# Shaping a minibinder for a fungal phosphoglycerate mutase family protein

The target is a phosphoglycerate mutase family protein from Aspergillaceae, possibly a single domain of it: MGWFSDDSDQADAYNQVTQSPHKAELSHELLGAAASYEAMKAYEKHCAANGKPDTHAEAKELISGFAGVFLDRVIETKGLDYIDKKKAWREAQNHVEELVAEDNY

The starting binder is a 70-residue minibinder: SKEEGIEFVKEMVELLKEEPEKGLELLKLYIKTSKKNRKQYIEMYEAAKAGDWDRVIKAENEIIEKIENQ

The site consists of two target helices and the loop between them. One helix presents K45, H46, A49 and N50. The other offers a largely nonpolar strip of L62, G65, F66 and V69, with E58 and E61 at one end and D72, R73 and E76 at the other. The binder covers this surface mainly with its first two helices, while the loop after its helix 2 meets the target around N50.

The structures and binding outcomes here are all predictions, with no measured affinities behind them. Each step makes one change to the reference, meaning the best design so far, and is judged against it.

## The surface around target K45, H46 and F66

Step 1 is Y30->W, in binder helix 2, where the tyrosine rests against target H46, L62 and F66. Taken on its own, the change is predicted to disfavor binding. Tryptophan keeps H46 and F66 but loses L62, and binder E7 loses its salt bridge to target K45. The larger ring probably fits this spot less well and shifts helix 1 too.

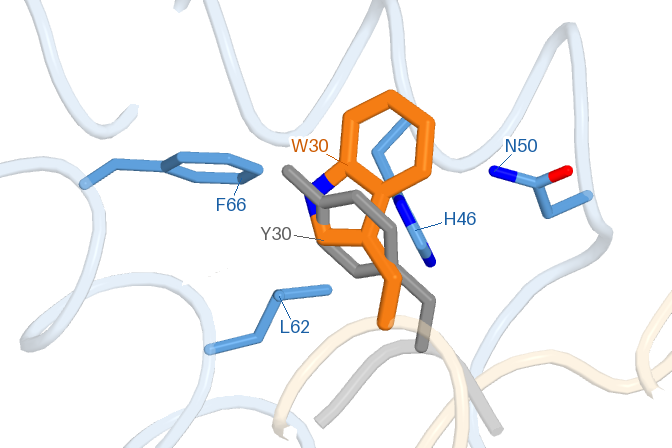
Y30->W, with the old side chain in gray, the new one in orange, and target H46, N50, L62 and F66 in blue. Dashes in these pictures mark polar contacts in a single prediction; the text counts only contacts that most of the models share.

Step 2, E11->K, reverses the charge of a helix 1 residue that forms a salt bridge with target K45. Carrying it, the binder is expected to attach about as firmly as before, and the change is not kept. The lysine finds no steady partner, and binder E7 also parts from K45. The contacts do not explain why losing both bridges costs so little.

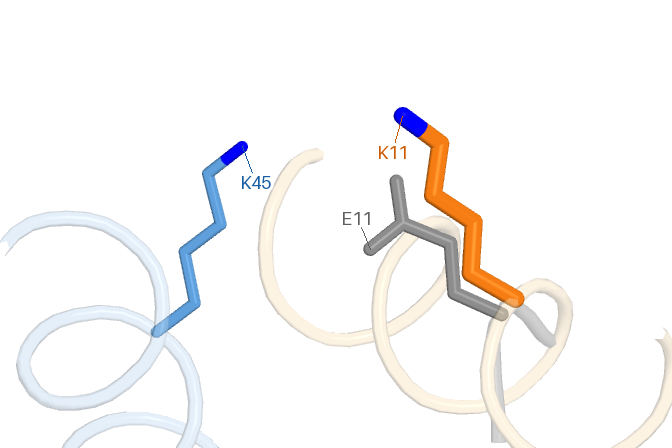
E11->K, shown with target K45.

Step 3 is F8->M, also in helix 1, where the ring lies against target K45, H46, A49 and F66. Following this change, the complex shows essentially unchanged predicted binding, so F8 stays. Methionine touches only K45 and H46, while binder T33 picks up target P53. A flexible nonpolar chain seems able to stand in for the ring.

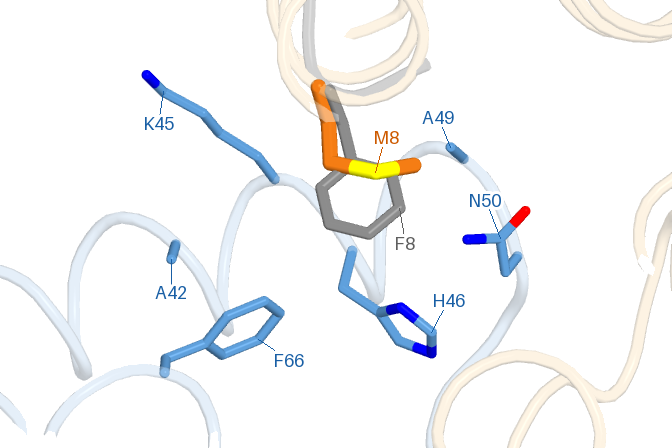
F8->M, shown with target A42, K45, H46, A49, N50 and F66.

## The edges at target E61, N50, R73 and K45

Step 4, L29->W, enlarges a helix 2 leucine that leans on target E61. In this variant, the modelled interaction is greatly weakened. The binder cannot be placed reliably on the target, so there are no new contacts to read. One plausible cause is that tryptophan is too bulky to sit comfortably against the target helix.

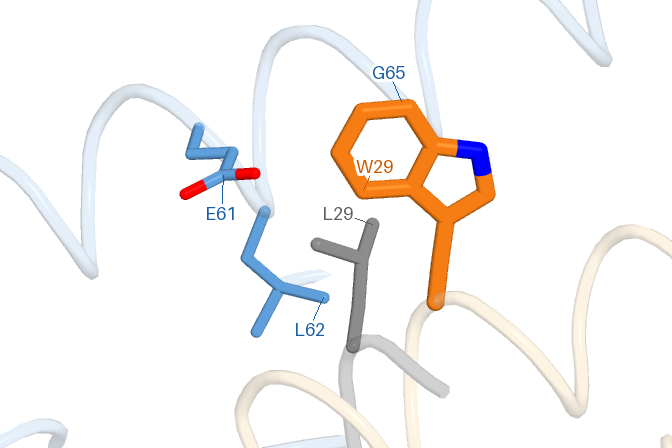
L29->W, shown with target E61, L62 and G65.

Step 5 is N37->L, in the binder loop after helix 2. The asparagine makes hydrogen bonds to target N50 and to the backbone of target A49. According to the predictions, the change severely compromises binding, and again no trustworthy bound arrangement emerges. Leucine is similar in size, but its side chain cannot form hydrogen bonds, which suggests that these bonds help position the binder.

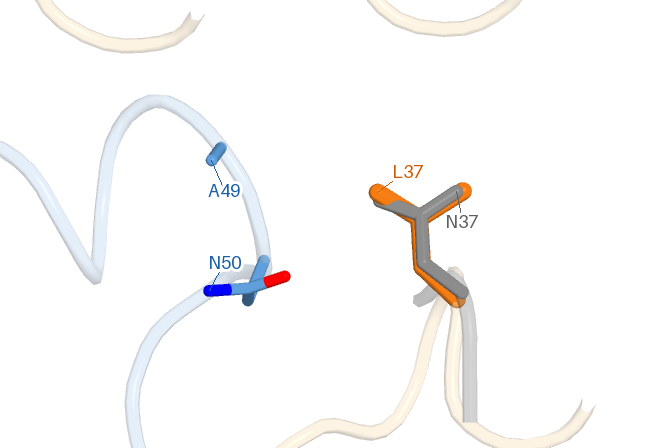
N37->L, shown with target A49 and N50.

Step 6, E19->Q, neutralizes a binder loop residue that pairs with target R73 but also sits near the like charge of target E76. By itself, it is predicted to be binding-neutral, and E19 stays. Glutamine only grazes R73. Giving up an attraction and a repulsion together may leave the balance about even.

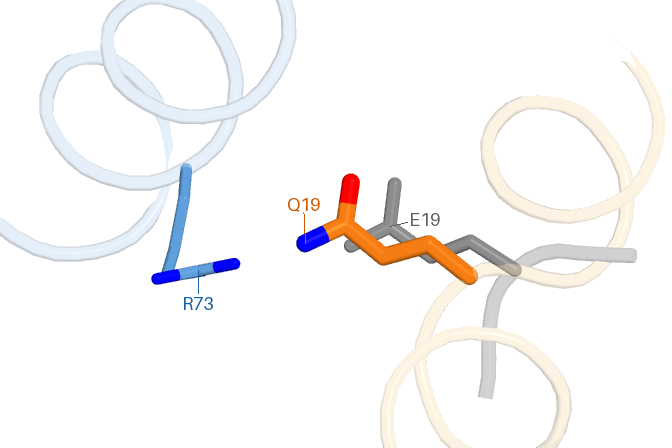
E19->Q, shown with target R73.

Step 7, E11->Q, puts a neutral amide in place of the helix 1 glutamate that pairs with target K45. With this change, the binder is expected to attach less firmly. Glutamine hardly reaches K45, and binder E7 loses its bridge as well. Lost charge pairing is a tempting explanation, but E11->K gives up the same bridges without a clear penalty, so it cannot be the whole story.

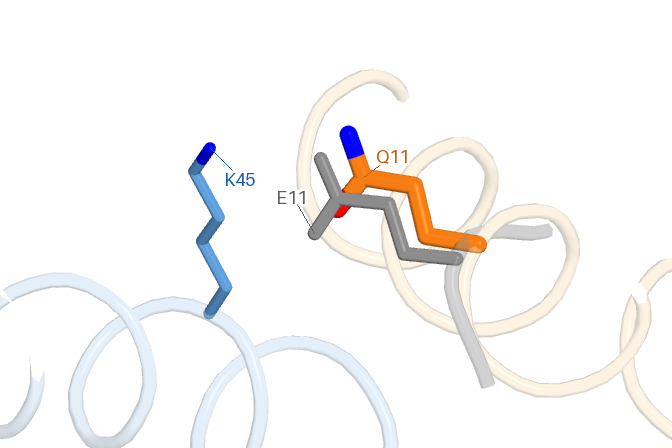
E11->Q, shown with target K45.

## The nonpolar strip and the helices behind the binding face

Step 8 is Y30->F, which removes the hydroxyl from the binder ring lying on target H46, L62 and F66. Following it, the complex shows improved predicted binding, and this design replaces the starting binder as the reference. Phenylalanine keeps the same partners, and binder K22 now touches target V69. Together with the tryptophan result, this suggests that the patch suits a single, fully nonpolar ring, perhaps because a hydroxyl is costly to bury without a partner.

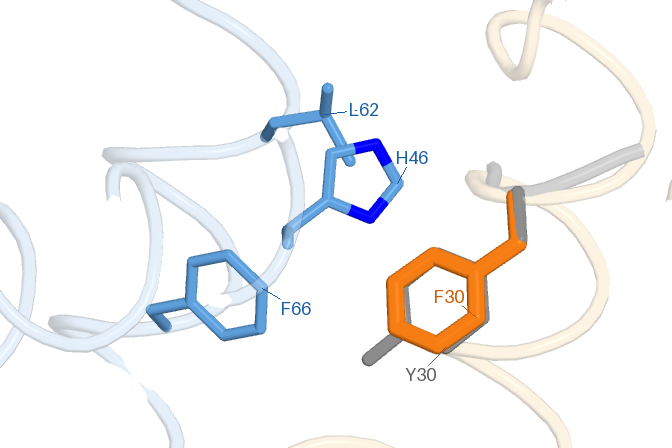
Y30->F, shown with target H46, L62 and F66.

Step 9, L26->V, shortens a helix 2 side chain that covers target G65, F66 and V69 in the new reference. In this variant, the computed interaction is weakened. Valine reaches only V69, and the bridges from binder E7 and E11 to target K45 disappear. Leucine's length is probably needed to fill the space over G65, which has no side chain, and valine is also less at home in a helix.

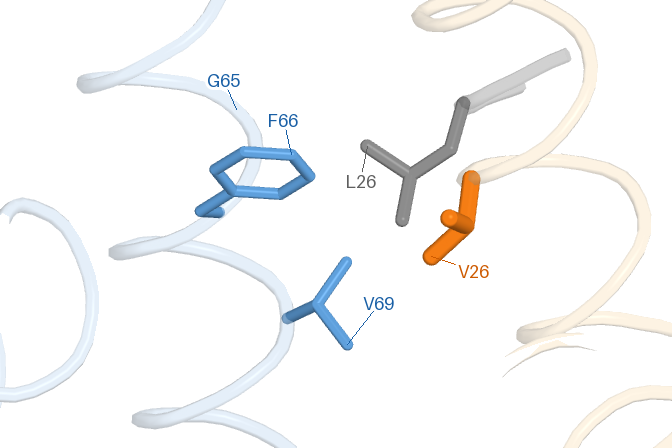
L26->V, shown with target G65, F66 and V69.

Step 10 is A47->G, in binder helix 3, where the alanine has no lasting contact with the target. In the predictions, the change boosts binding, so G47 joins F30 in the reference. Glycine makes no steady contact either, and a backbone hydrogen bond between binder K35 and target N50 drops out. The contacts do not account for this gain, and glycine usually destabilizes helices, so it makes a poor general rule.

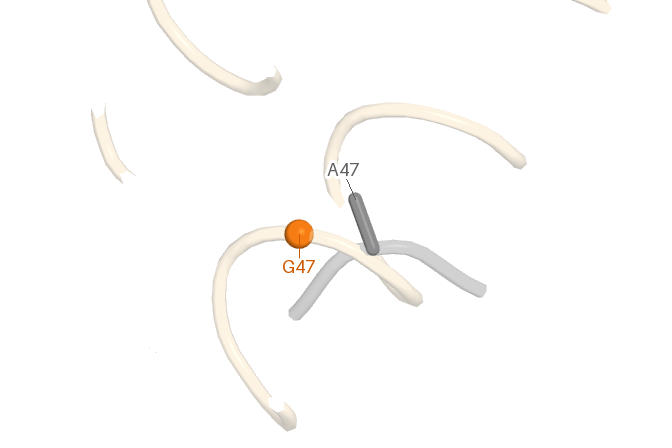
A47->G, with no target residue close enough to be drawn.

## Binder helix 1 and the charged patch near target D72

Step 11, F8->Y, adds a hydroxyl to the helix 1 ring, which now sits against target K45, H46 and F66. Taken alone, it is predicted to strongly disfavor binding. Tyrosine keeps those neighbors, but binder E7 loses its bridge to K45, and binder L15 and K22 come away from target R73 and V69, respectively. The hydroxyl may be hard to accommodate here, nudging the whole binder out of place.

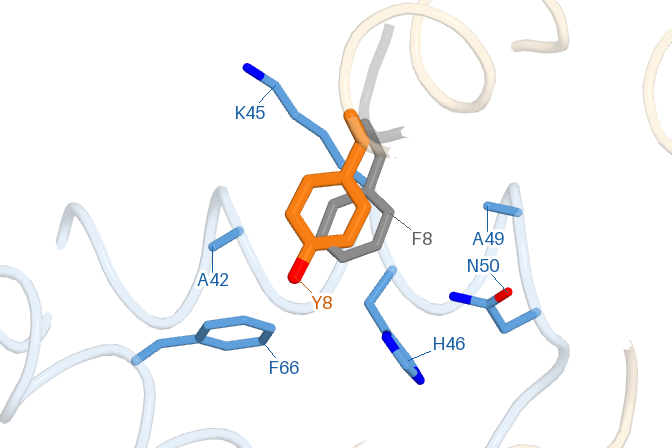
F8->Y, shown with target A42, K45, H46, A49, N50 and F66.

Step 12 is K22->Q, near the start of helix 2. The lysine lies along target V69, D72 and R73 and forms a salt bridge with target E76. Carrying glutamine, the binder is expected to hold on less firmly. The new side chain merely brushes V69, D72 and R73, and the bridge is gone. Lysine's reach and charge likely contribute something that glutamine does not replace.

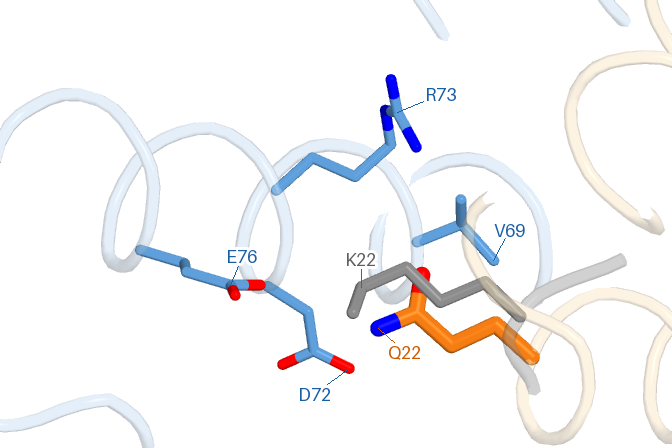
K22->Q, shown with target V69, D72, R73 and E76.

Step 13 tries E11->Q on the reference with F30 and G47, where binder E11 still pairs with target K45. After the change, the complex shows sharply impaired predicted binding. Glutamine has no steady target contact. The direction matches step 7, but the penalty is larger, so the cost of a change appears to depend on the surrounding design.

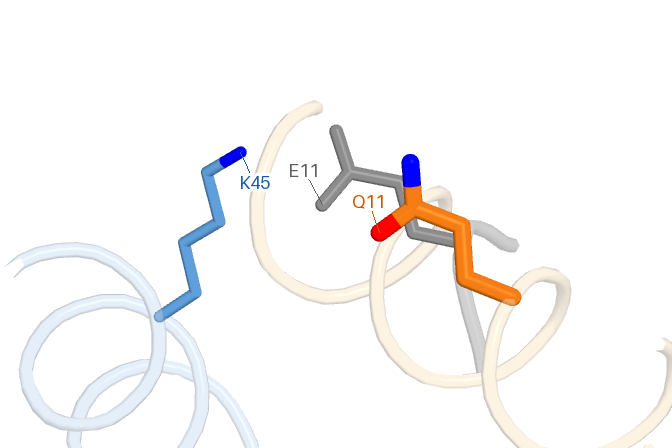
E11->Q, shown with target K45.

Step 14, K22->P, replaces the same binder lysine that meets target V69, D72, R73 and E76. In the proline variant, the modelled interaction is roughly preserved, and K22 stays in the reference. Proline makes only a glancing contact with V69, so the bridge to E76 is evidently dispensable. Proline often suits the first turn of a helix and might compensate by steadying it, though the contacts alone do not show why it fares better than glutamine.

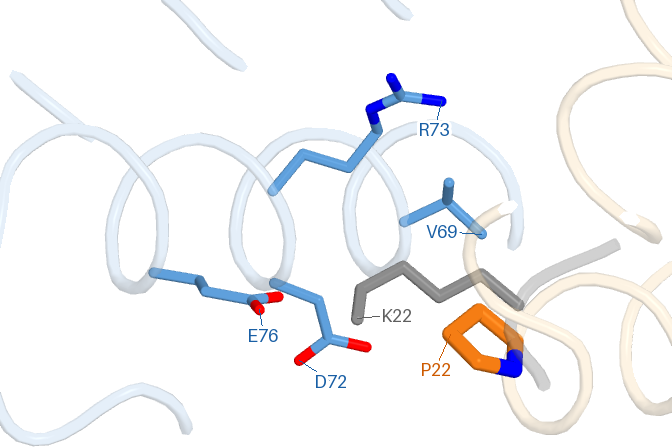
K22->P, shown with target V69, D72, R73 and E76.

## Packing against the two target helices

Step 15 is F8->I, which puts a branched aliphatic side chain where the binder's ring meets target K45, H46 and F66. By the computed comparison, it boosts binding, and I8 is carried forward. Isoleucine keeps K45 and F66 and trades H46 for target A42. Elsewhere, binder E4 reaches target K45, binder K22 forms a bridge with target D72, and binder T33 touches target P53, while binder E11 loses its bridge to K45. The compact nonpolar side chain may let the binder settle into a better overall fit.

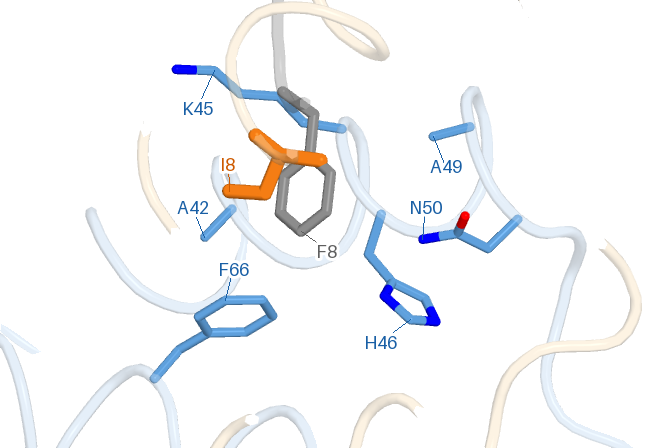
F8->I, shown with target A42, K45, H46, A49, N50 and F66.

Step 16, I8->R, replaces that isoleucine, which touches target A42, K45 and F66, with a long, positively charged residue. On its own, the change is predicted to disfavor binding. Arginine contacts K45, H46 and F66, and the bridge from binder E11 returns, but the A42 contact is lost and binder L26 leaves target G65. A positive charge is probably unwelcome between a lysine and a nonpolar ring.

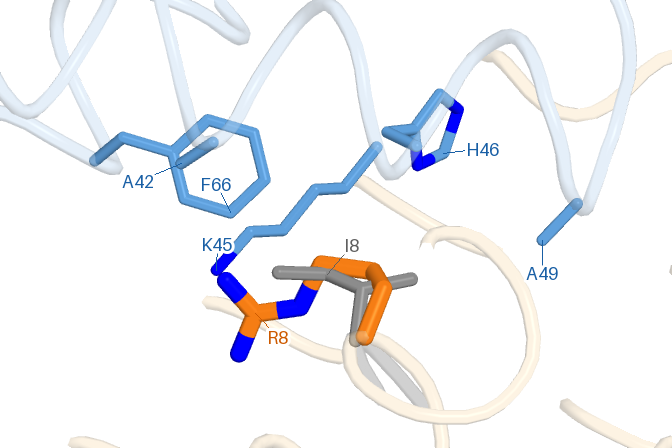
I8->R, shown with target A42, K45, H46, A49 and F66.

Step 17 applies L29->W to the current reference, whose leucine rests on target E61 and L62. Carrying tryptophan, the binder is expected to attach less firmly, so L29 stays. This time the contacts can be read: the ring touches E61 but no longer L62. As in step 4, the likely problem is a side chain too large to tuck in where leucine does.

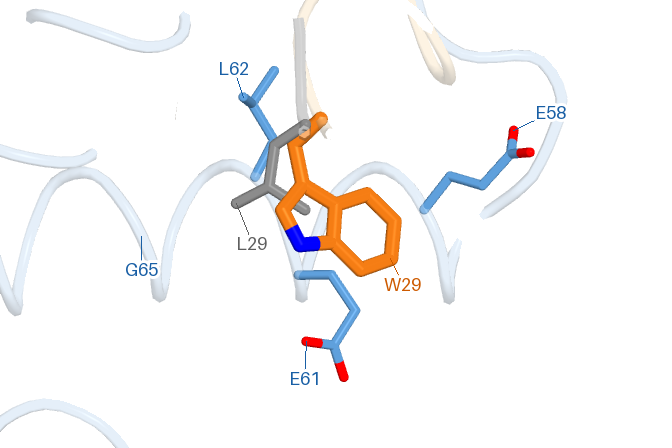
L29->W, shown with target E58, E61, L62 and G65.

## The interface as a whole

The best design combines Y30->F, A47->G and F8->I, and is predicted to bind far better than the starting binder: SKEEGIEIVKEMVELLKEEPEKGLELLKLFIKTSKKNRKQYIEMYEGAKAGDWDRVIKAENEIIEKIENQ

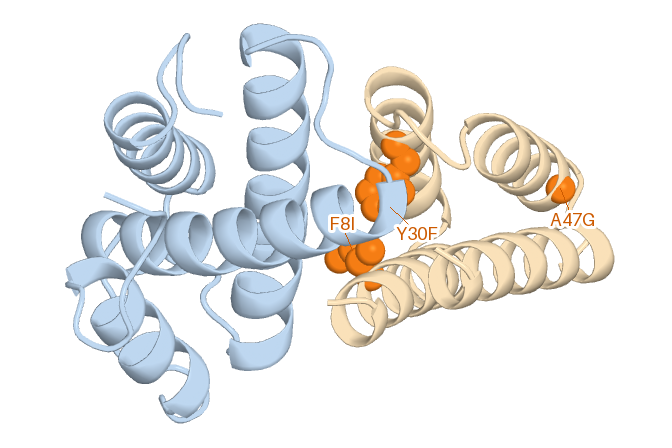
The final complex, with the target in pale blue, the binder in pale orange, and the side chains that differ from the start as orange spheres.

In this confidently modelled interface, binder I8, L26, L29 and F30 form a nonpolar center over target A42, H46, L62, G65 and F66. Among the residues tried, the predictions favor isoleucine at binder position 8, leucine at 26 and 29, and phenylalanine at 30. They disfavor tyrosine or arginine at 8, the shorter valine at 26, and tryptophan at 29 or 30.

Around target N50, the modelled interface relies on hydrogen bonds, made by the backbone of binder K35 and K36 and by binder N37 and Y41. Only N37 is tested here, and the predictions strongly favor its amide over leucine.

At the rim, binder E7 pairs with target K45, binder K22 with target D72 and E76, binder K32 with target E61, and binder K35 with target D54. Salt bridges alone are an unreliable guide, since glutamine is disfavored at binder positions 11 and 22 while lysine at 11 and proline at 22 are tolerated. Glycine at binder position 47 is favored for reasons that remain unclear. Overall, the predictions favor a closely fitted nonpolar center without extra bulk or polar groups, next to a loop that keeps its hydrogen bonds to target A49 and N50.